Engineer: The target is a bacterial uridine kinase: MTAVQSLLQHIAESTRIVAIDGRSASGKTTIASEMADVLGATIIHMDDFFLPLPLRTEARYREAGGNVHYERFIEEVLPGLENHEVFYYHRFDCSKMAYADELVRVDASRLVVVEGAYSLSPCFGHYYDFSVFMDIEAEEQMRRIVKRNGEERAEAFKTRWIPLEEAYFTATETAKRADLILDGAML

The starting design is a 64-residue minibinder: SYWDNLSLSELRELRAMGKEQYEEYREWLEENGASPEAFAALEANYELFMEEIEEAMEEAEEQQ

Backbone model:
Amino acid sequence: MTAVQSLLQHIAESTRIVAIDGRSASGKTTIASEMADVLGATIIHMDDFFLPLPLRTEARYREAGGNVHYERFIEEVLPGLENHEVFYYHRFDCSKMAYADELVRVDASRLVVVEGAYSLSPCFGHYYDFSVFMDIEAEEQMRRIVKRNGEERAEAFKTRWIPLEEAYFTATETAKRADLILDGAML
Amino acid sequence: SYWDNLSLSELRELRAMGKEQYEEYREWLEENGASPEAFAALEANYELFMEEIEEAMEEAEEQQ
């Protein structure tokens, strides 16, 4: 049984918003893409909400989930999800260290998947109808990150991004709160 | 910290970009009718950002 097939068995016909949190390289983006293909879901990427520079402080990073610009997600995304509307949000592009020129369009009249680490942050409230935590063992996680991003960028994941995610998972009990835990090794 | 191992020229660029992004975010808060607490949080974070980056710049200068 594939991870998508397992997820599909657990969601109801009335499900409008699925949130997919989990470990880096566990397959969150893959499952979200498959849901878009199979169900016509639209996708919101939490990677669009990284911090602008003036918020990139040690104090902010120490907050559980502080690596996400949760203020912008709350203001720009949550109302459109609640109202099942077409809406737009600003994407922060870390490759440029700046906001992208183009706004991201979301059609929330369709099934929506919010995917990425921090998607289940308590600061967003229970905005989703169903939640998933994508897990993966640390050794396989690092092998995938090296293959995907190269050794140089993998060092940043090991020393910075993964520790921040783990602190958030521990502080907010993310996996325990999710409706479904999936093993990314099955992808 | 985040600023470790950056050159002085990289730090100067980040400081300039950070000031621009602070002004843009402050405008965003105004446009969205943000609370006094949200503005205070932005100002506190910006002060820390400037302190951290300027401290890193001082360290980078000492290593030249």

Where do they meet?

Analyst: The binder's two helices cover a target stretch running from L53, P54 and L55 to the more polar T57 and E58. Its first helix also reaches toward target H69, R72, E75, E76 and M97. All structures here are models, and every verdict on binding comes from computation, not measurement.

Engineer: Start with G18N. That glycine, in the binder's first helix, only grazes target L53 and P54.

Analyst: The result is a large predicted loss, with no reliable bound pose. The slight contact may reflect glycine's missing side chain more than spare room, and a polar amide probably fits badly against these nonpolar residues.

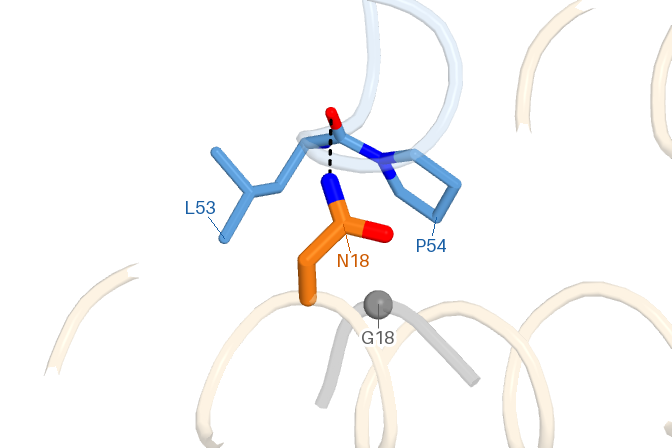
G18N beside target L53 and P54, with the old side chain gray, the new one orange and target residues blue. Each close-up shows one of several predicted models, with close polar atoms joined by dashes; only those that persist from model to model count as bonds in the text.

Engineer: What about N45L/E52D, in the second helix? Binder N45 rests on target L55 and hydrogen-bonds to T57, while binder E52 lies against T57 and bonds to the E58 backbone.

Analyst: It scores below the starting design. Leucine keeps the L55 contact but cannot form the hydrogen bond. The shorter aspartate holds the backbone bond but no longer reaches T57. Binder Y2 also leaves target R160. Letting go of T57 may be the cost, though either substitution could be responsible.

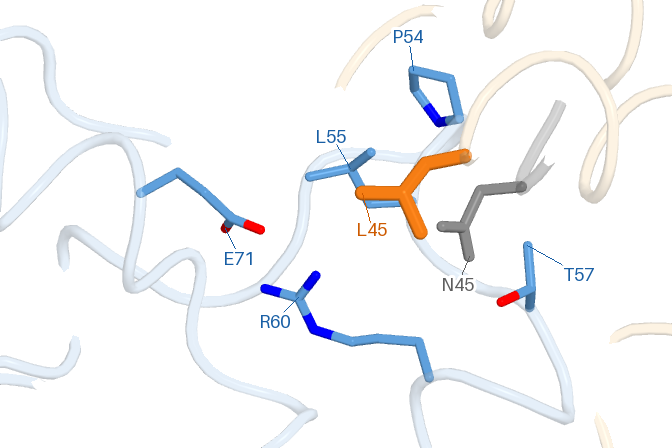
N45L among target P54, L55, T57, R60 and E71.

Engineer: And N45M/E52H, replacing the same two residues around target T57?

Analyst: Predicted affinity is much lower. Methionine touches only target L55, histidine finds no stable partner, and binder Q21 slips off target P54. This time the bond to the E58 backbone goes too, which may explain the steeper drop.

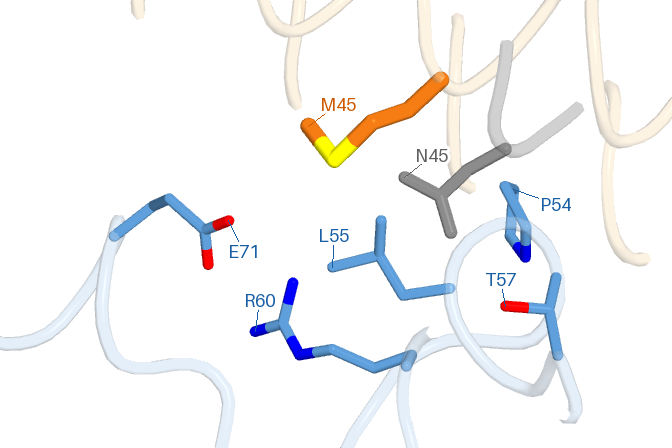
N45M with target P54, L55, T57, R60 and E71.

Engineer: How does L14Y fare? That first-helix leucine leans on target L53.

Analyst: It is predicted to boost binding and becomes the running best. Tyrosine still leans on L53. Meanwhile, binder Y2 moves from target R160 to L53, and binder W28 gains a hydrogen bond to target H90. The broader ring may seat the binder a little differently, with benefits beyond position 14.

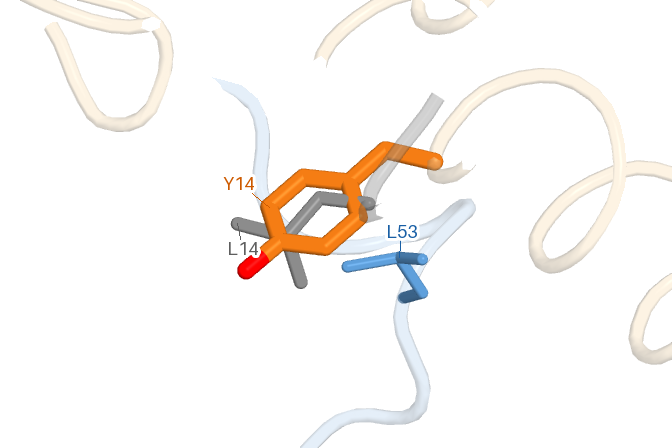
L14Y next to target L53.

Engineer: With Y14 in place, take E24S. The glutamate, also in the first helix, lies against target Y99.

Analyst: That is expected to reduce affinity. Serine has no lasting target contact, and binder Y2 and W3 come off target L53, with Y2 shifting to Y61. Serine is probably too short to cover the Y99 ring.

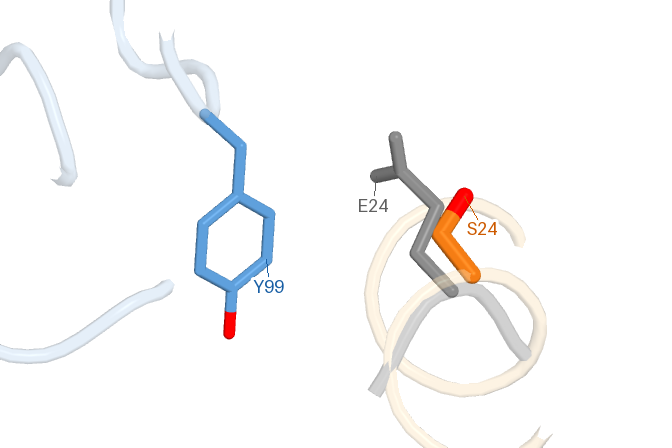
E24S near target Y99.

Engineer: Next is Y14L/W28L. Binder Y14 touches target L53. W28, further along that helix, sits against target H90 and Y99 and hydrogen-bonds to H90.

Analyst: This mutant scores far below the running best. L14 still meets L53, but L28 keeps only a nonpolar contact with H90. Binder Q21 also loses target Y99, and the binder's N-terminus rearranges. Undoing the earlier gain may contribute, and so may removing tryptophan's broad ring and its NH donor.

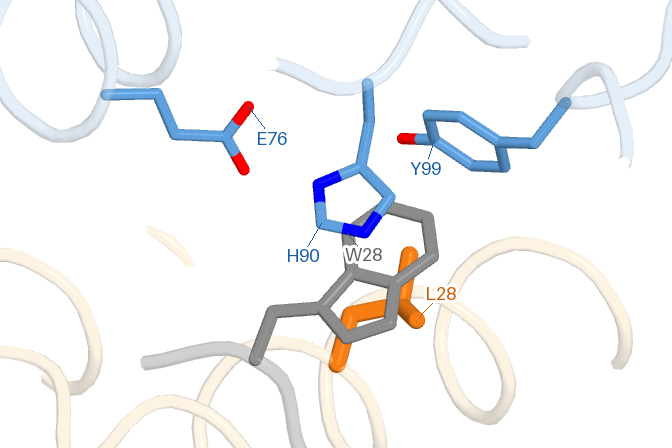
W28L with target E76, H90 and Y99.

Engineer: What happens with F49Y/E52I? In the second helix, F49 covers target L53 and P54, and E52 has its contact with T57 and its bond to the E58 backbone.

Analyst: It is predicted to diminish binding sharply, and no trustworthy pose emerges. The added hydroxyl might be unwelcome on a nonpolar patch, and isoleucine cannot replace glutamate's hydrogen bond. Without a pose, both explanations are tentative.

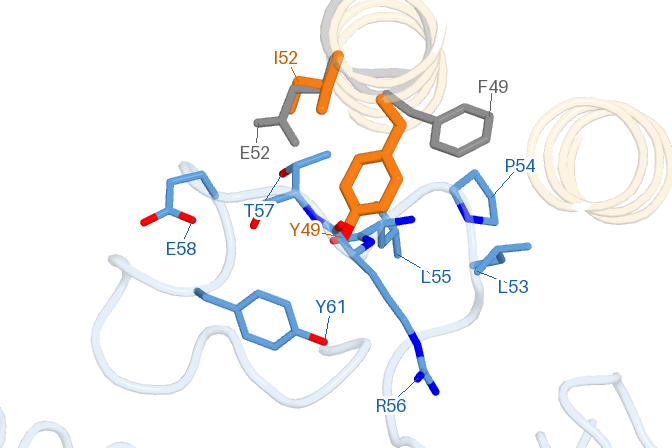
F49Y/E52I laid onto the earlier design's pose, beside target L53 through E58 and Y61.

Engineer: Consider G18P/S35A. Binder G18 skims target L53 and P54, and S35, in the loop between the helices, brushes target E75.

Analyst: Predicted affinity is far lower, again without a dependable pose. Proline lacks the backbone NH that a helix needs and could kink this one right at the interface. That makes it the likelier cause, although S35A is not tested alone.

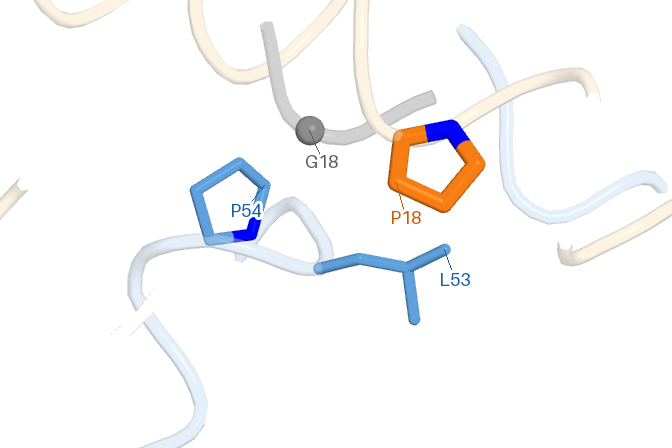
G18P beside target L53 and P54.

Engineer: And Y25Q/L48M? Y25, in the first helix, rests against target H69 and R72. L48, in the second, hardly reaches target T57 and A59.

Analyst: The pair gives a predicted loss. Glutamine hydrogen-bonds to H69 and methionine settles on T57 and A59, but the ring's packing is gone and binder E24 loses target Y99. The new contacts may not make up for a flat aromatic face against histidine and arginine.

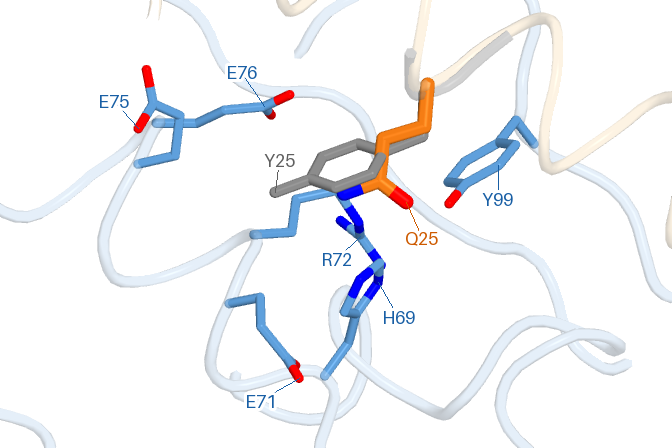
Y25Q among target H69, E71, R72, E75, E76 and Y99.

Engineer: What of Y2I/E24Q? Y2, in the binder's N-terminal loop, now touches target L53 and R56, and E24 lies on target Y99.

Analyst: This is expected to enhance affinity, and both substitutions join the running best. Isoleucine nestles against target R56, T57, E58 and Y61, with its backbone hydrogen-bonded to E58. Glutamine keeps the Y99 contact while shedding the charge, and binder L48 closes on target T57. A better anchored N-terminus is a plausible reason, but the credit cannot be divided.

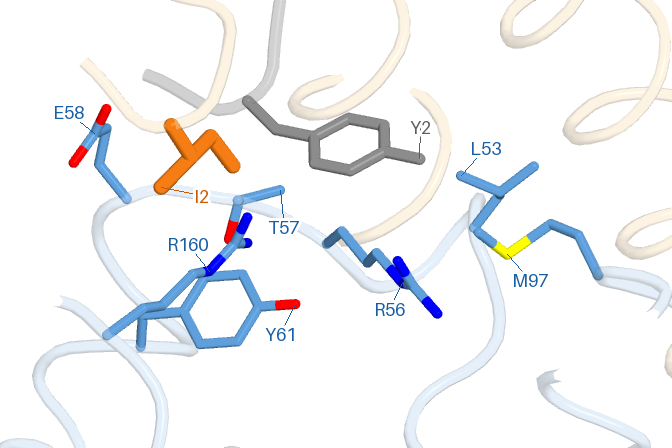
Y2I with target L53, R56, T57, E58, Y61, M97 and R160.

Engineer: From there, G18A/Y46W. The glycine still only grazes target L53 and P54, while Y46, in the second helix, sits on P54.

Analyst: It scores above the running best and takes its place. Alanine fits against both L53 and P54, and tryptophan stays on P54. Binder Y14 and E52 gain hydrogen bonds to the backbones of target L53 and A59, respectively. Binder F49 shifts from target L53 to T57, which binder L48 releases.

A methyl group could fill a gap unsuited to asparagine or proline while steadying the helix, and tryptophan offers the target's proline a wider ring. Either or both may be helping.

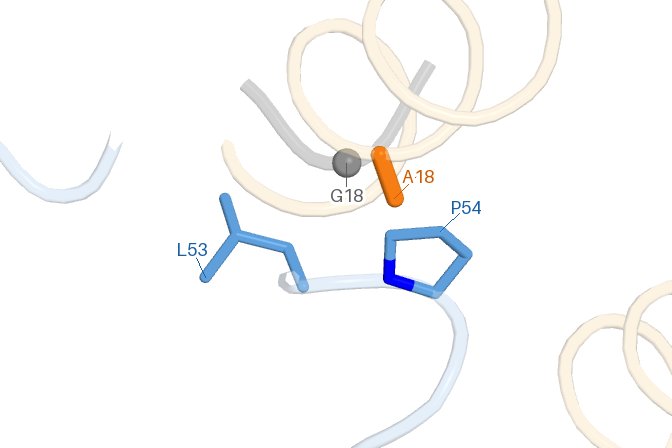
G18A against target L53 and P54.

Engineer: How about I2V/W28Y? Binder I2 touches target T57, E58 and Y61 and has its backbone bond to E58. W28 still holds target H90 and Y99.

Analyst: That brings a large predicted loss. Valine keeps the same neighbors but not the hydrogen bond. Tyrosine leaves H90 and Y99 and merely brushes target E76, and binder Y14 loses its bond to the target backbone. Both replacements of W28 accompany steep drops, suggesting that tryptophan's shape matters, though neither is made alone.

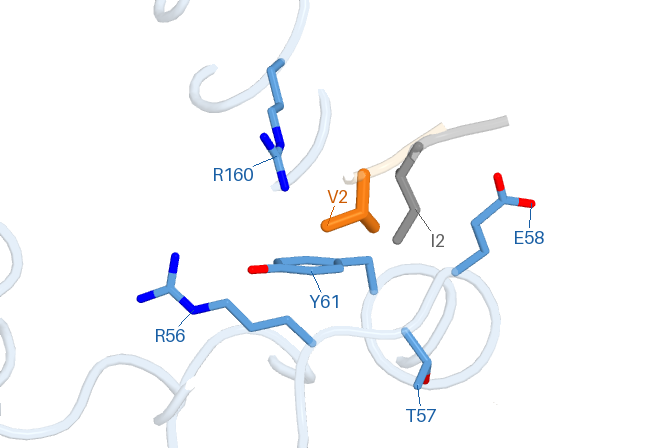
I2V near target R56, T57, E58, Y61 and R160.

Engineer: Then Y14L/N45S. Binder Y14 rests on target L53 and bonds to its backbone. N45 touches target L55 and now hydrogen-bonds to E71.

Analyst: Predicted affinity is about the same, so neither substitution is kept. Leucine retains the L53 contact without the bond, and serine only skims target P54, L55 and T57. Elsewhere, binder Y25 bonds to target E75, L48 regains T57, F49 returns from T57 to L53, and E52 loses its bond to A59. These shifts may balance out. Y14 and N45 look replaceable together here, which also points toward W28L as the main problem in Y14L/W28L.

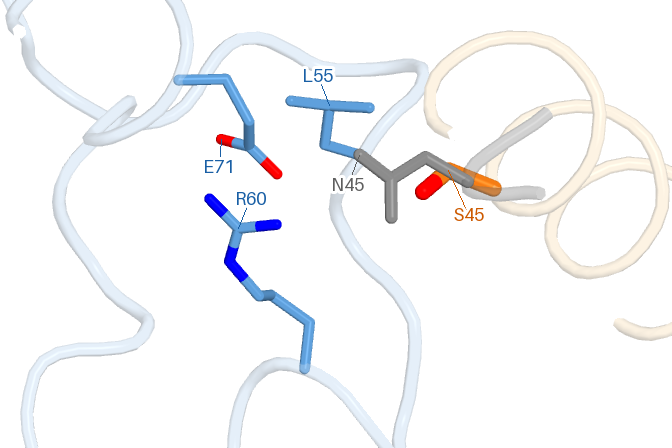
N45S with target L55, R60 and E71.

Engineer: What does Q24R/A34M do? Binder Q24 lies on target Y99, and A34, in the connecting loop, scarcely touches target E75.

Analyst: It is predicted to diminish binding. Arginine makes only glancing contact with Y99, and methionine gets no firmer hold on E75. Together with the serine result, this suggests that position 24 needs the mid-length reach of glutamine or glutamate, though A34M may contribute.

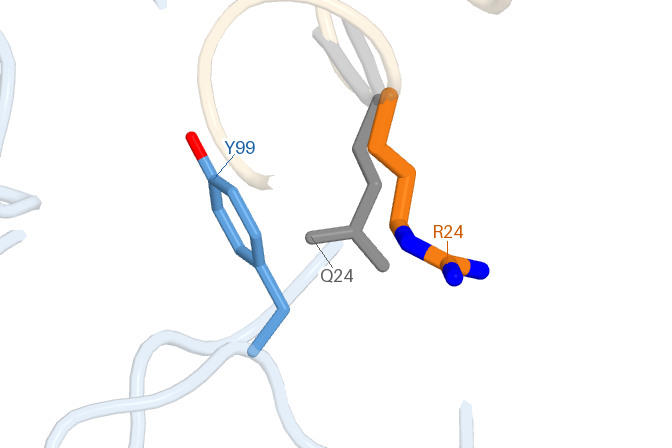
Q24R near target Y99.

Engineer: And A34Y/N45T? Binder A34 has that faint contact with target E75, and N45 touches target L55 and bonds to E71.

Analyst: Predicted affinity is lower. Tyrosine finds no steady partner, threonine keeps L55 without the E71 bond, and binder Y14 loses its bond to target L53. The neutral Y14L/N45S mutant lacks both bonds too, so these contacts do not fully explain the drop. Threonine's poorer fit in helices, or bulk in the loop, might matter.

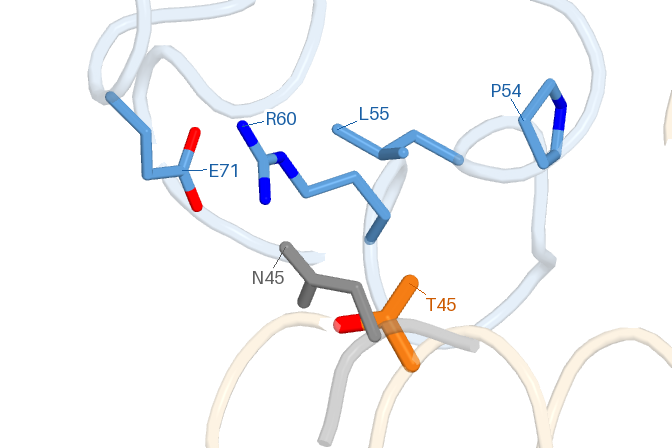
N45T with target P54, L55, R60 and E71.

Engineer: What about Y22F/F49M? Binder Y22, in the first helix, sits on target P54, and F49 covers P54 and T57.

Analyst: It scores about level with the running best, which stays as it is. Phenylalanine keeps the P54 contact, and methionine covers P54 and T57 while reaching target R56. The hydroxyl at 22 and the ring at 49 both appear dispensable in this pairing.

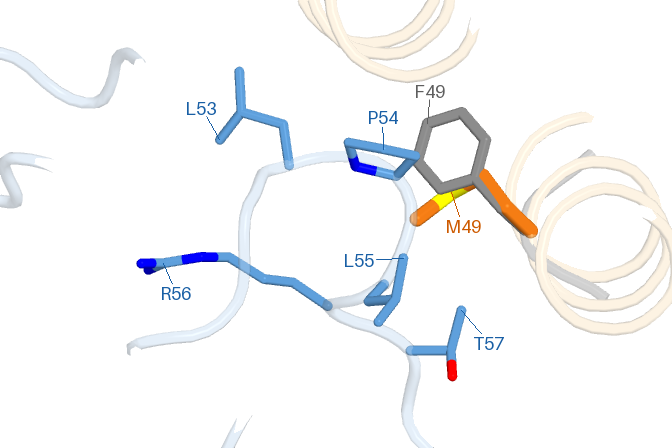
F49M beside target L53, P54, L55, R56 and T57.

Engineer: Which design is best overall?

Analyst: The one carrying Y2I/L14Y/G18A/E24Q/Y46W, a large predicted gain over the start with a confidently modelled interface. Its sequence is: SIWDNLSLSELREYRAMAKEQYEQYREWLEENGASPEAFAALEANWELFMEEIEEAMEEAEEQQ

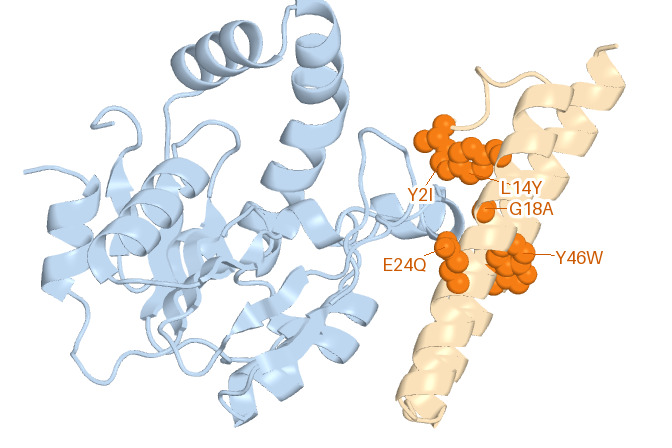
The final complex, with the target pale blue, the binder pale orange and side chains that differ from the start shown as orange spheres.

Engineer: So what does this target want from a binder?

Analyst: The predictions favor close, mostly nonpolar cover over target L53 and P54. That means a small alanine at binder position 18, aromatic rings at 22 and 46, phenylalanine or methionine at 49, and tyrosine at 14, though leucine can serve there. Binder M17 and Q21, never varied, complete this patch, with Q21 bonding to the target backbone.

On one flank, they favor binder I2 and E52, which touch target T57 and hydrogen-bond with E58. On the other, they favor tryptophan at 28 for target H90 and Y99, glutamine at 24 for Y99, and tyrosine at 25 for H69 and R72. Position 45, beside target L55, fares best with a small polar residue, asparagine or serine.

They argue against asparagine or proline at 18, serine or arginine at 24, and replacing W28 or E52, and they show no benefit from bulk at 34. Much of this rests on paired substitutions, so the preferences at individual positions remain inferences.